A binder at this site has to satisfy two kinds of chemistry at once. The target, a nuclear transport factor 2 family protein from Actinomycetes, presents helices and strands where hydrophobic side chains lie among charged ones, most of them acidic. Covering the first kind risks stripping water from the second.

Target sequence: MPAAGVRRVADQYVTLMRAGRLDALDALMAPDVVRVAPLETGGDPVERRGTAQIVANADRLLADVEINAVDVDPPLLDDDRFAVRFRFDQTHTPTGARSSTTKLSLYTVTDGLISREEVFYYDAPQAVST

Starting antibody Fv: VH: QVQLQESGPGLVKPSETLSLTCTVSGFSLNSNFLHWVRQAPGKGLEWLGVISYEGDTLYNTPFTSRLTISVDTSKNQFSLKLSSVTAADTAVYYCARQRWGGTLHWGQGTLVTVSS VL: EIVLTQSPDFQSVTPKEKVTITCRASQSVSFGLHWYQQKPDQSPKLLIKHASTLHSGIPSRFSGSGSGTDFTLTINSLEAEDAATYYCQQSYTDSRTFGQGTKLEIK

In silico complex, binder last:
Amino acid sequence: MPAAGVRRVADQYVTLMRAGRLDALDALMAPDVVRVAPLETGGDPVERRGTAQIVANADRLLADVEINAVDVDPPLLDDDRFAVRFRFDQTHTPTGARSSTTKLSLYTVTDGLISREEVFYYDAPQAVST
Amino acid sequence: QVQLQESGPGLVKPSETLSLTCTVSGFSLNSNFLHWVRQAPGKGLEWLGVISYEGDTLYNTPFTSRLTISVDTSKNQFSLKLSSVTAADTAVYYCARQRWGGTLHWGQGTLVTVSS
Amino acid sequence: EIVLTQSPDFQSVTPKEKVTITCRASQSVSFGLHWYQQKPDQSPKLLIKHASTLHSGIPSRFSGSGSGTDFTLTINSLEAEDAATYYCQQSYTDSRTFGQGTKLEIK
């Protein structure tokens, strides 16, 4: 059974992600939110804290990428958490290479705000050498 | 490669309807939005409105009575119609694709002159 | 509606100088502020996205900073090809707003 407010946060989050409203996500996140995404920076576990670091990292990952399409699944809710699967159809701008990246994110909700995101890529992100 | 091409008549008479088409290629319409923006000679950029792939629209308030934006997904075409034009509607008209993430990729623009 | 106010409206500049352009939003747009360059008879070209991220292929002399309501575009060591009009644009809301523009000319 989802805790009170988790469905509202999950539905609002999915709505913003489908629209690509990355800059509006801070309204759904705790000030001390933590994002764990170990495969994004060369294999080391990478924690980022606070919405400013999370947005800056999203910008960095997208600096050389154009997103052609994104599919955002409806959320799967359990207690104080929800999971969302994403599929990105993307083009690496320097090389023109087109690829698909699928990730699953697990969110923890505390006091009506997202307090944690744990990211699981189906495959390692397909980036040309940095 | 994403391509956006505006087309339509370069001259429109006052009181008539301005009609433009934006033809797009090189991307899936899913998760993308198409904006229309205009720029009068020597002036700044003026946002007119946006349409989603599914046909949902939002118009800038001054234009709500005169503006229609539409999509024909079978032709990958977006259209703009602005009724009851005056000389104040003379501008370069741009279509622009909004990527997921809120950035715009612009077409080359087409000048429309409203004159007798 | 979110109003973006740029400063200055116009600046005559010497090559190699540092140039600073500001954009103030009437209410917070978080990091949803982007900078475009437009040369005469050309479409706008993206320079900076989400306040501070340099778009691919843009020279490193361009940088952006700020969040919320106050944003700055900086050109370190201006070059002659940087003569253009610069616009900020917010994407925080579904409707879009542009600043009024800042025109840079070379002395």

Residues are numbered sequentially along each chain, not by an antibody scheme. All structures and binding effects here are computed rather than measured.

## Trial 1: Both CDR3 loops

Heavy-chain Thr103Asn and light-chain Ser91Gly go in together, and predicted affinity rises. Heavy-chain residue 103 has no lasting target contact in either form. Light-chain Ser91 only grazes target Arg21 and Asp23, whereas the glycine hydrogen-bonds to Arg21 through its backbone.

Light-chain Thr93 and His34 also gain hydrogen bonds, to target Arg21 and Asp23 respectively, while light-chain Ser30 and Lys49 lose theirs to the target backbone. Glycine's flexibility may help the loop settle, but the two edits share the credit. This design becomes the current lead.

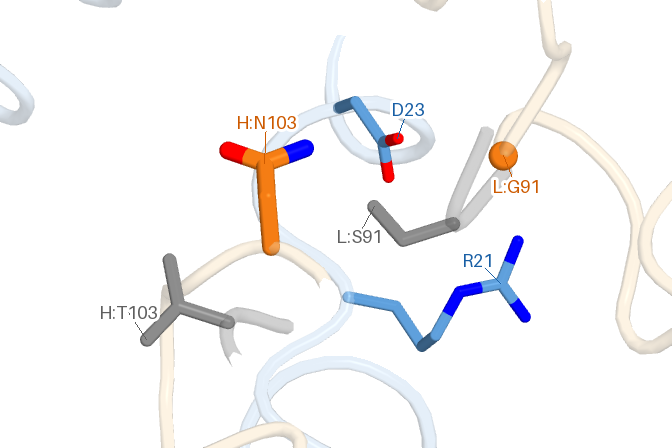
Light-chain Ser91Gly and heavy-chain Thr103Asn, with old side chains in gray, new ones in orange, and target Arg21 and Asp23 in blue. Only one of the repeated predictions is pictured each time, with dashes for its possible hydrogen bonds; the text follows the consensus of the predictions, so the two can differ.

## Trial 2: The start of CDR-H3

Heavy-chain Arg97Tyr is predicted to stabilize the complex. The arginine forms a salt bridge with Glu66 on a target strand, while the tyrosine finds no steady partner, so the contacts do not explain the gain. The edit is carried forward.

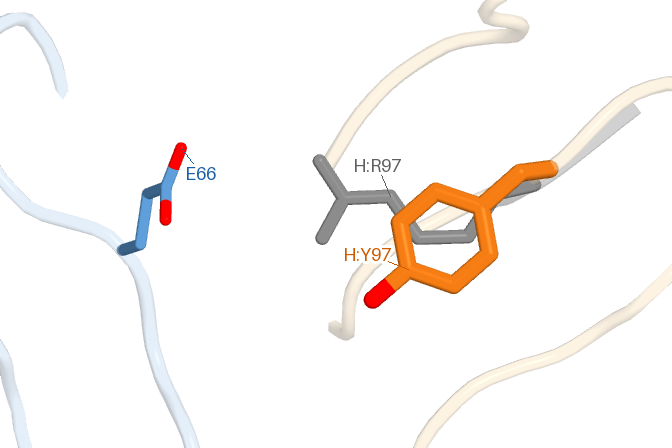
Heavy-chain Arg97Tyr with target Glu66.

## Trial 3: Edits across three loops

With heavy-chain Leu29Ile, Phe33Glu and Glu54Asp plus light-chain Thr53Ser, predicted binding is much stronger. The edited residues behave much as before. Heavy-chain positions 29 and 54 make no stable contact, heavy-chain 33 still rests against target Ala19, and light-chain 53 still hydrogen-bonds to target Asp59.

The new contacts are in CDR-H3, where heavy-chain Tyr97 hydrogen-bonds to target Glu66, and heavy-chain Gln98 and Gly101 to the backbone of target Ala19 and Gly20. Some others go, including a bond from heavy-chain Trp100 to target Met17. The loop may be better seated, though no single edit can be credited. All four join the current lead.

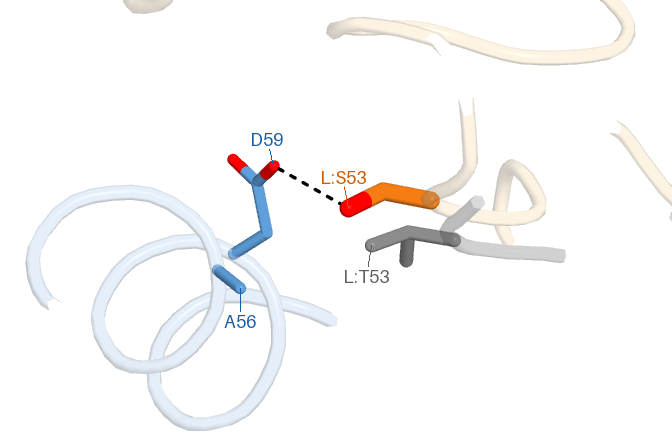
Light-chain Thr53Ser with target Ala56 and Asp59.

## Trial 4: A glycine in CDR-H3

Predicted affinity falls with heavy-chain Gly102Arg. The glycine pairs backbone to backbone with target Gly20. Arginine instead forms a salt bridge with target Glu66 and hydrogen-bonds to the backbone of target Leu62 and Val65. Meanwhile, heavy-chain Tyr97, Gln98 and Gly101 lose hydrogen bonds, suggesting that the long side chain unsettles its loop. Glycine stays.

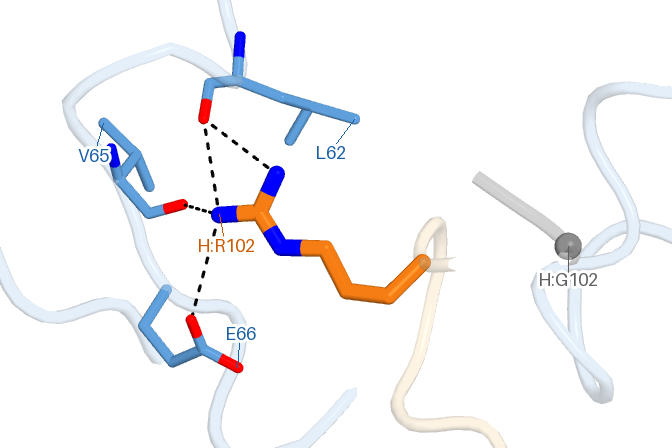
Heavy-chain Gly102Arg with target Leu62, Val65 and Glu66, the old binder overlaid on the new pose.

## Trial 5: One arginine out, another in

The pairing of heavy-chain Arg99Val and light-chain Tyr92Arg is disfavored by the calculation. Valine gives up the salt bridge to target Glu66. The new light-chain arginine gains one with target Asp26 but lacks the tyrosine's backbone hydrogen bond to target Arg21. Even another new salt bridge, from heavy-chain Glu33 to target Arg21, does not appear to repay the losses. Neither edit is kept.

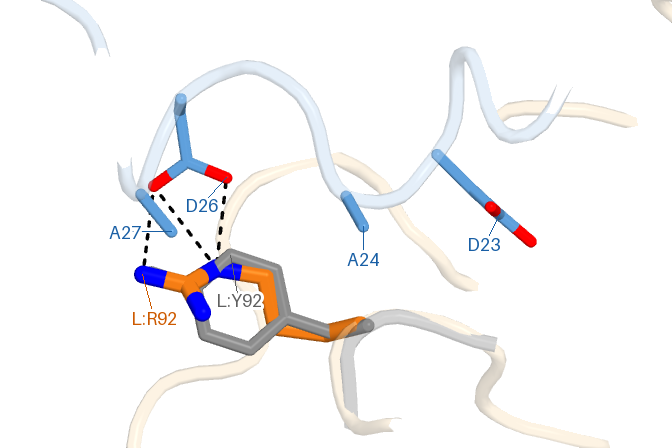
Light-chain Tyr92Arg with target Asp23, Ala24, Asp26 and Ala27.

## Trial 6: Ring to charge in CDR-L1

Light-chain Phe31Arg is predicted to diminish binding sharply. The phenyl ring lies against target Asp26, Thr51, Ala52 and Val55, and arginine retains only the Ala52 contact. This partly hydrophobic helical surface probably suits a nonpolar group better than a strongly hydrated one. The current lead keeps phenylalanine.

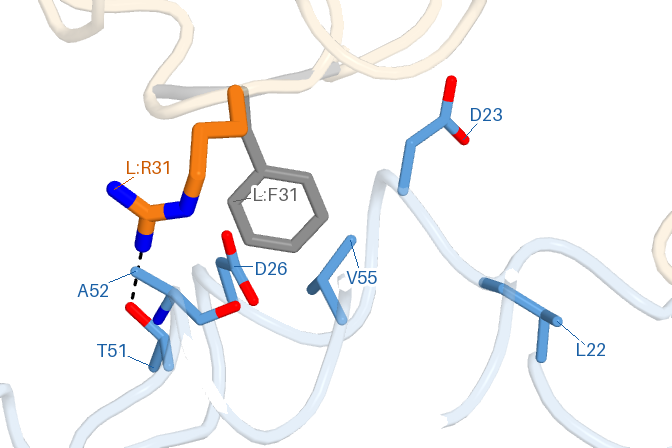
Light-chain Phe31Arg with target Leu22, Asp23, Asp26, Thr51, Ala52 and Val55.

## Trial 7: Ring size in CDR-H3

Heavy-chain Trp100Phe makes predicted binding far weaker. Tryptophan nestles among target Met17, Gly20, Leu22, Ile67, Val70 and Phe88. The smaller ring may underfill this hydrophobic pocket, although the variant yields no reliable structure to check. It is set aside.

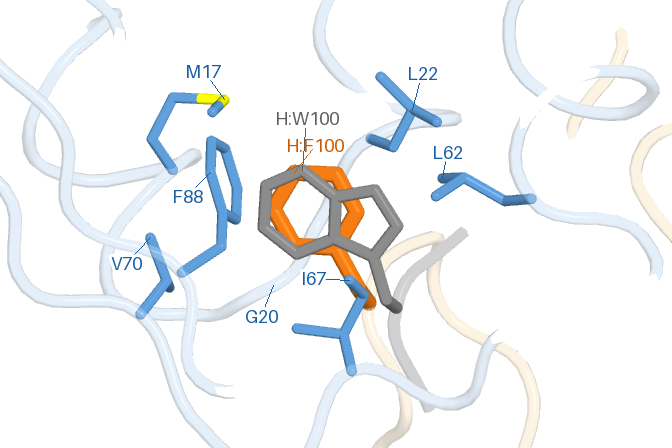
Heavy-chain Trp100Phe with target Met17, Gly20, Leu22, Leu62, Ile67, Val70 and Phe88.

## Trial 8: CDR-H1 with CDR-H3

When heavy-chain Glu33Ile accompanies Gly102Arg, predicted affinity falls steeply. In the current lead, these positions touch target Ala19 and Gly20, but the variant's placement is uncertain. The arginine is already disfavored alone, and isoleucine may add to the cost. Both are dropped.

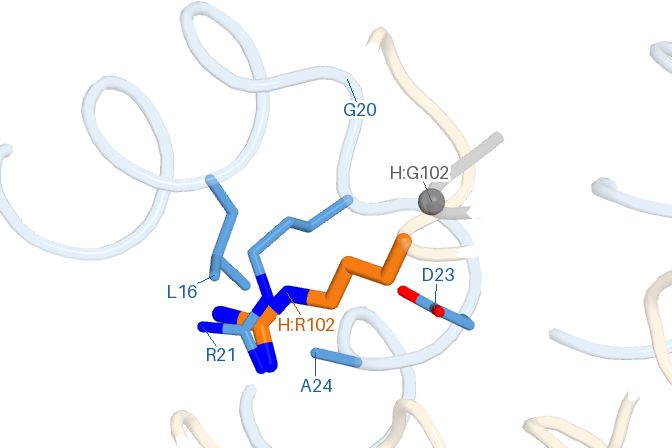
Heavy-chain Gly102Arg, overlaid on the current lead's pose, with target Leu16, Gly20, Arg21, Asp23 and Ala24.

## Trial 9: Three aromatics and an amide

Heavy-chain Tyr97Pro and Asn103Asp, with light-chain Phe31Met and Tyr92Trp, are predicted to destabilize the complex greatly. The light-chain replacements preserve much of the packing: methionine covers target Thr51, Ala52 and Val55, and tryptophan adds target Ala24.

On the heavy chain, proline loses the hydrogen bond to target Glu66, and residue 103 loses its glancing contact with target Asp23. Proline may distort the loop, or the acidic surface may repel aspartate, but the causes cannot be separated. None of the edits is retained.

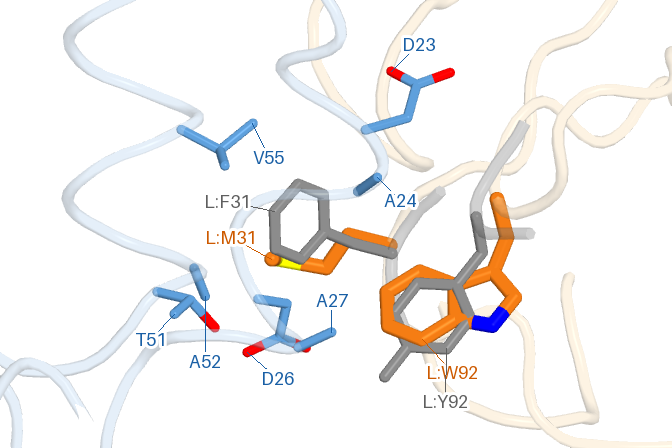
Light-chain Tyr92Trp and Phe31Met with target Asp23, Ala24, Asp26, Ala27, Thr51, Ala52 and Val55.

## Trial 10: A hydroxyl and a carboxylate

Heavy-chain Tyr97Phe with light-chain Gly32Glu is strongly disfavored by the calculation. Phenylalanine lacks the hydroxyl that tyrosine can offer target Glu66, and glutamate adds bulk and negative charge where glycine brushes target Asp23. Either could matter, and there is no trustworthy model of the complex to consult. The current lead stands.

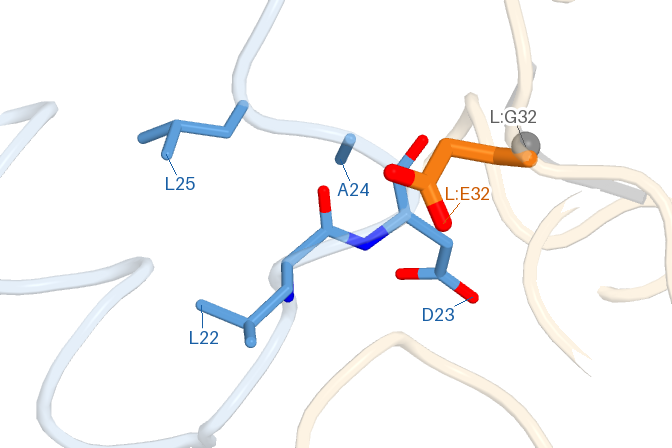
Light-chain Gly32Glu, overlaid on the current lead's pose, with target Leu22, Asp23, Ala24 and Leu25.

## Trial 11: A histidine in CDR-L2

Predicted binding is much weaker after light-chain His50Tyr. Histidine fits against target Leu22, Asp23 and Val55 while hydrogen-bonding to target Asp59. Tyrosine may be too long to do both jobs, though the variant cannot be placed with confidence. Histidine remains.

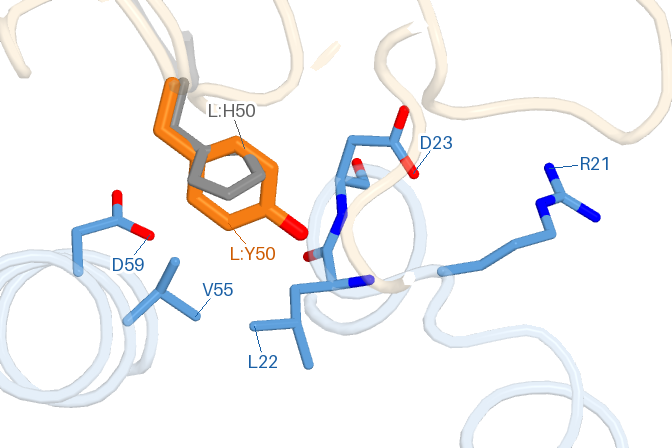
Light-chain His50Tyr, overlaid on the current lead's pose, with target Arg21, Leu22, Asp23, Val55 and Asp59.

## Trial 12: An arginine and a histidine

Together, heavy-chain Arg99Ser and light-chain His34Phe are predicted to diminish binding greatly. Serine merely skims target Glu66 where arginine makes a salt bridge, and phenylalanine loses histidine's hydrogen bond and packing with target Asp23. Each edit takes a partner from a carboxylate, so both may contribute. Neither is adopted.

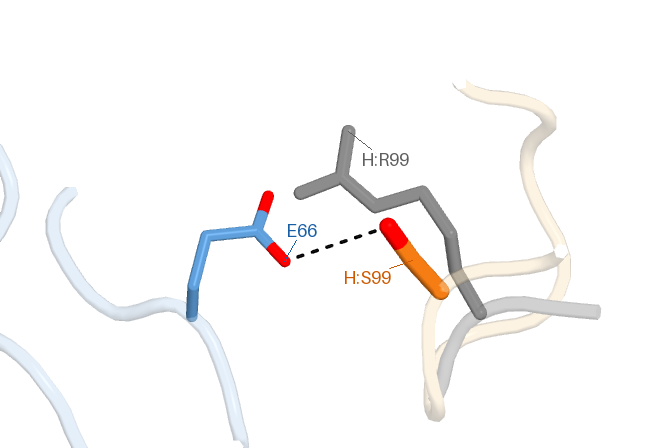
Heavy-chain Arg99Ser with target Glu66.

## Trial 13: Alanine in CDR-L3

Light-chain Tyr92Ala leaves predicted affinity about the same. Tyrosine leans on target Asp26 and Ala27 and bonds through its backbone to target Arg21, while alanine makes only faint contacts. The tyrosine's interactions apparently add little net stability. With no clear gain, the current lead is unchanged.

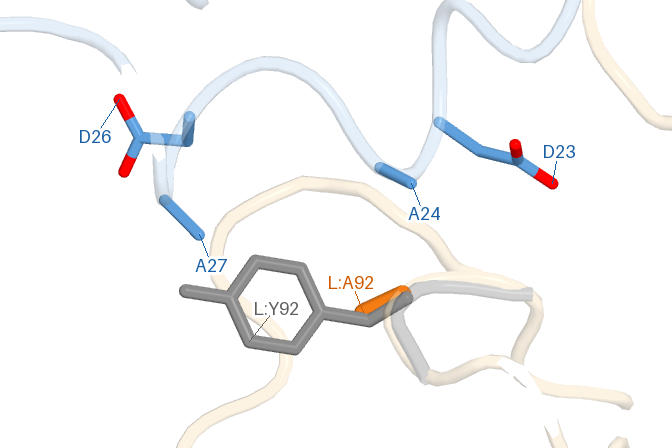
Light-chain Tyr92Ala with target Asp23, Ala24, Asp26 and Ala27.

## Trial 14: Charge to ring in CDR-H3

On its own, heavy-chain Arg99Phe is predicted to destabilize the complex. The ring touches target Glu66 but cannot pair with its charge, and heavy-chain Tyr97, Gln98 and Gly101 lose hydrogen bonds. A useful salt bridge would account for this and fit the valine and serine variants too. Arginine is kept.

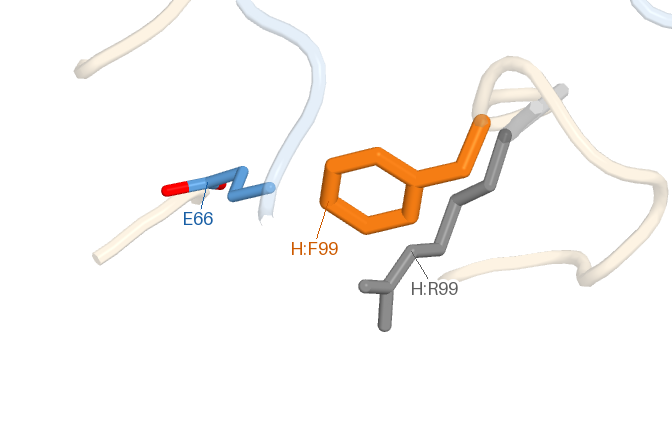
Heavy-chain Arg99Phe with target Glu66.

## Trial 15: Charge to amide in CDR-L3

With light-chain Arg96Gln, predicted affinity falls a long way. The arginine lies against target Arg21, so a neutral residue might seem to relieve repulsion. However, arginines can stack, and this one may also support its own loop. Both ideas are tentative because the variant has no dependable pose. The edit is discarded.

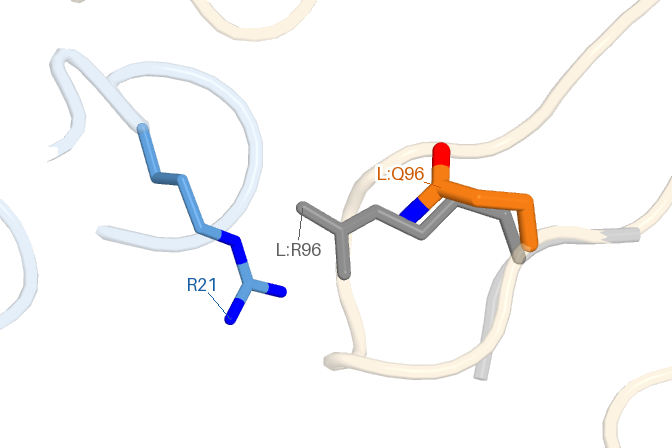
Light-chain Arg96Gln, overlaid on the current lead's pose, with target Arg21.

## What this target wants

The best design overall comes from trial 3, with predicted binding far stronger than at the start. It carries heavy-chain Leu29Ile, Phe33Glu, Glu54Asp, Arg97Tyr and Thr103Asn, plus light-chain Thr53Ser and Ser91Gly.

Final sequence: VH: QVQLQESGPGLVKPSETLSLTCTVSGFSINSNELHWVRQAPGKGLEWLGVISYDGDTLYNTPFTSRLTISVDTSKNQFSLKLSSVTAADTAVYYCAYQRWGGNLHWGQGTLVTVSS VL: EIVLTQSPDFQSVTPKEKVTITCRASQSVSFGLHWYQQKPDQSPKLLIKHASSLHSGIPSRFSGSGSGTDFTLTINSLEAEDAATYYCQQGYTDSRTFGQGTKLEIK

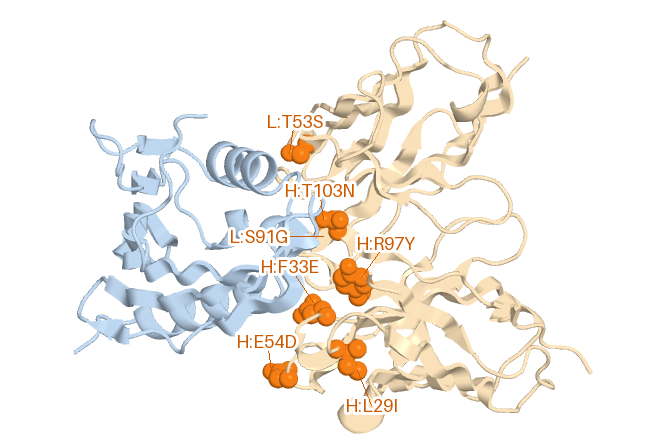
The final complex, with the target in pale blue, the binder in pale orange and side chains changed from the start as orange spheres.

The predictions favor two hydrophobic anchors: a large ring at heavy-chain Trp100, in the pocket around target Met17 and Phe88, and light-chain Phe31 against the helical surface. Around these, they favor polar partners for the target's acids. Heavy-chain Arg99 and Tyr97 meet target Glu66, light-chain His50 and Ser53 meet target Asp59, and light-chain His34 meets target Asp23. Of these pairings, those of Arg99 and His50 have the clearest support from single edits.

The calculations also prefer glycine at heavy-chain 102, where backbone meets the target's loop, and arginine at light-chain 96 despite the neighboring like charge. Light-chain 92 tolerates alanine. The changes to avoid, on these predictions, are shrinking the tryptophan, putting a charge at light-chain 31, and trading CDR-H3's hydrogen bonds for a new salt bridge.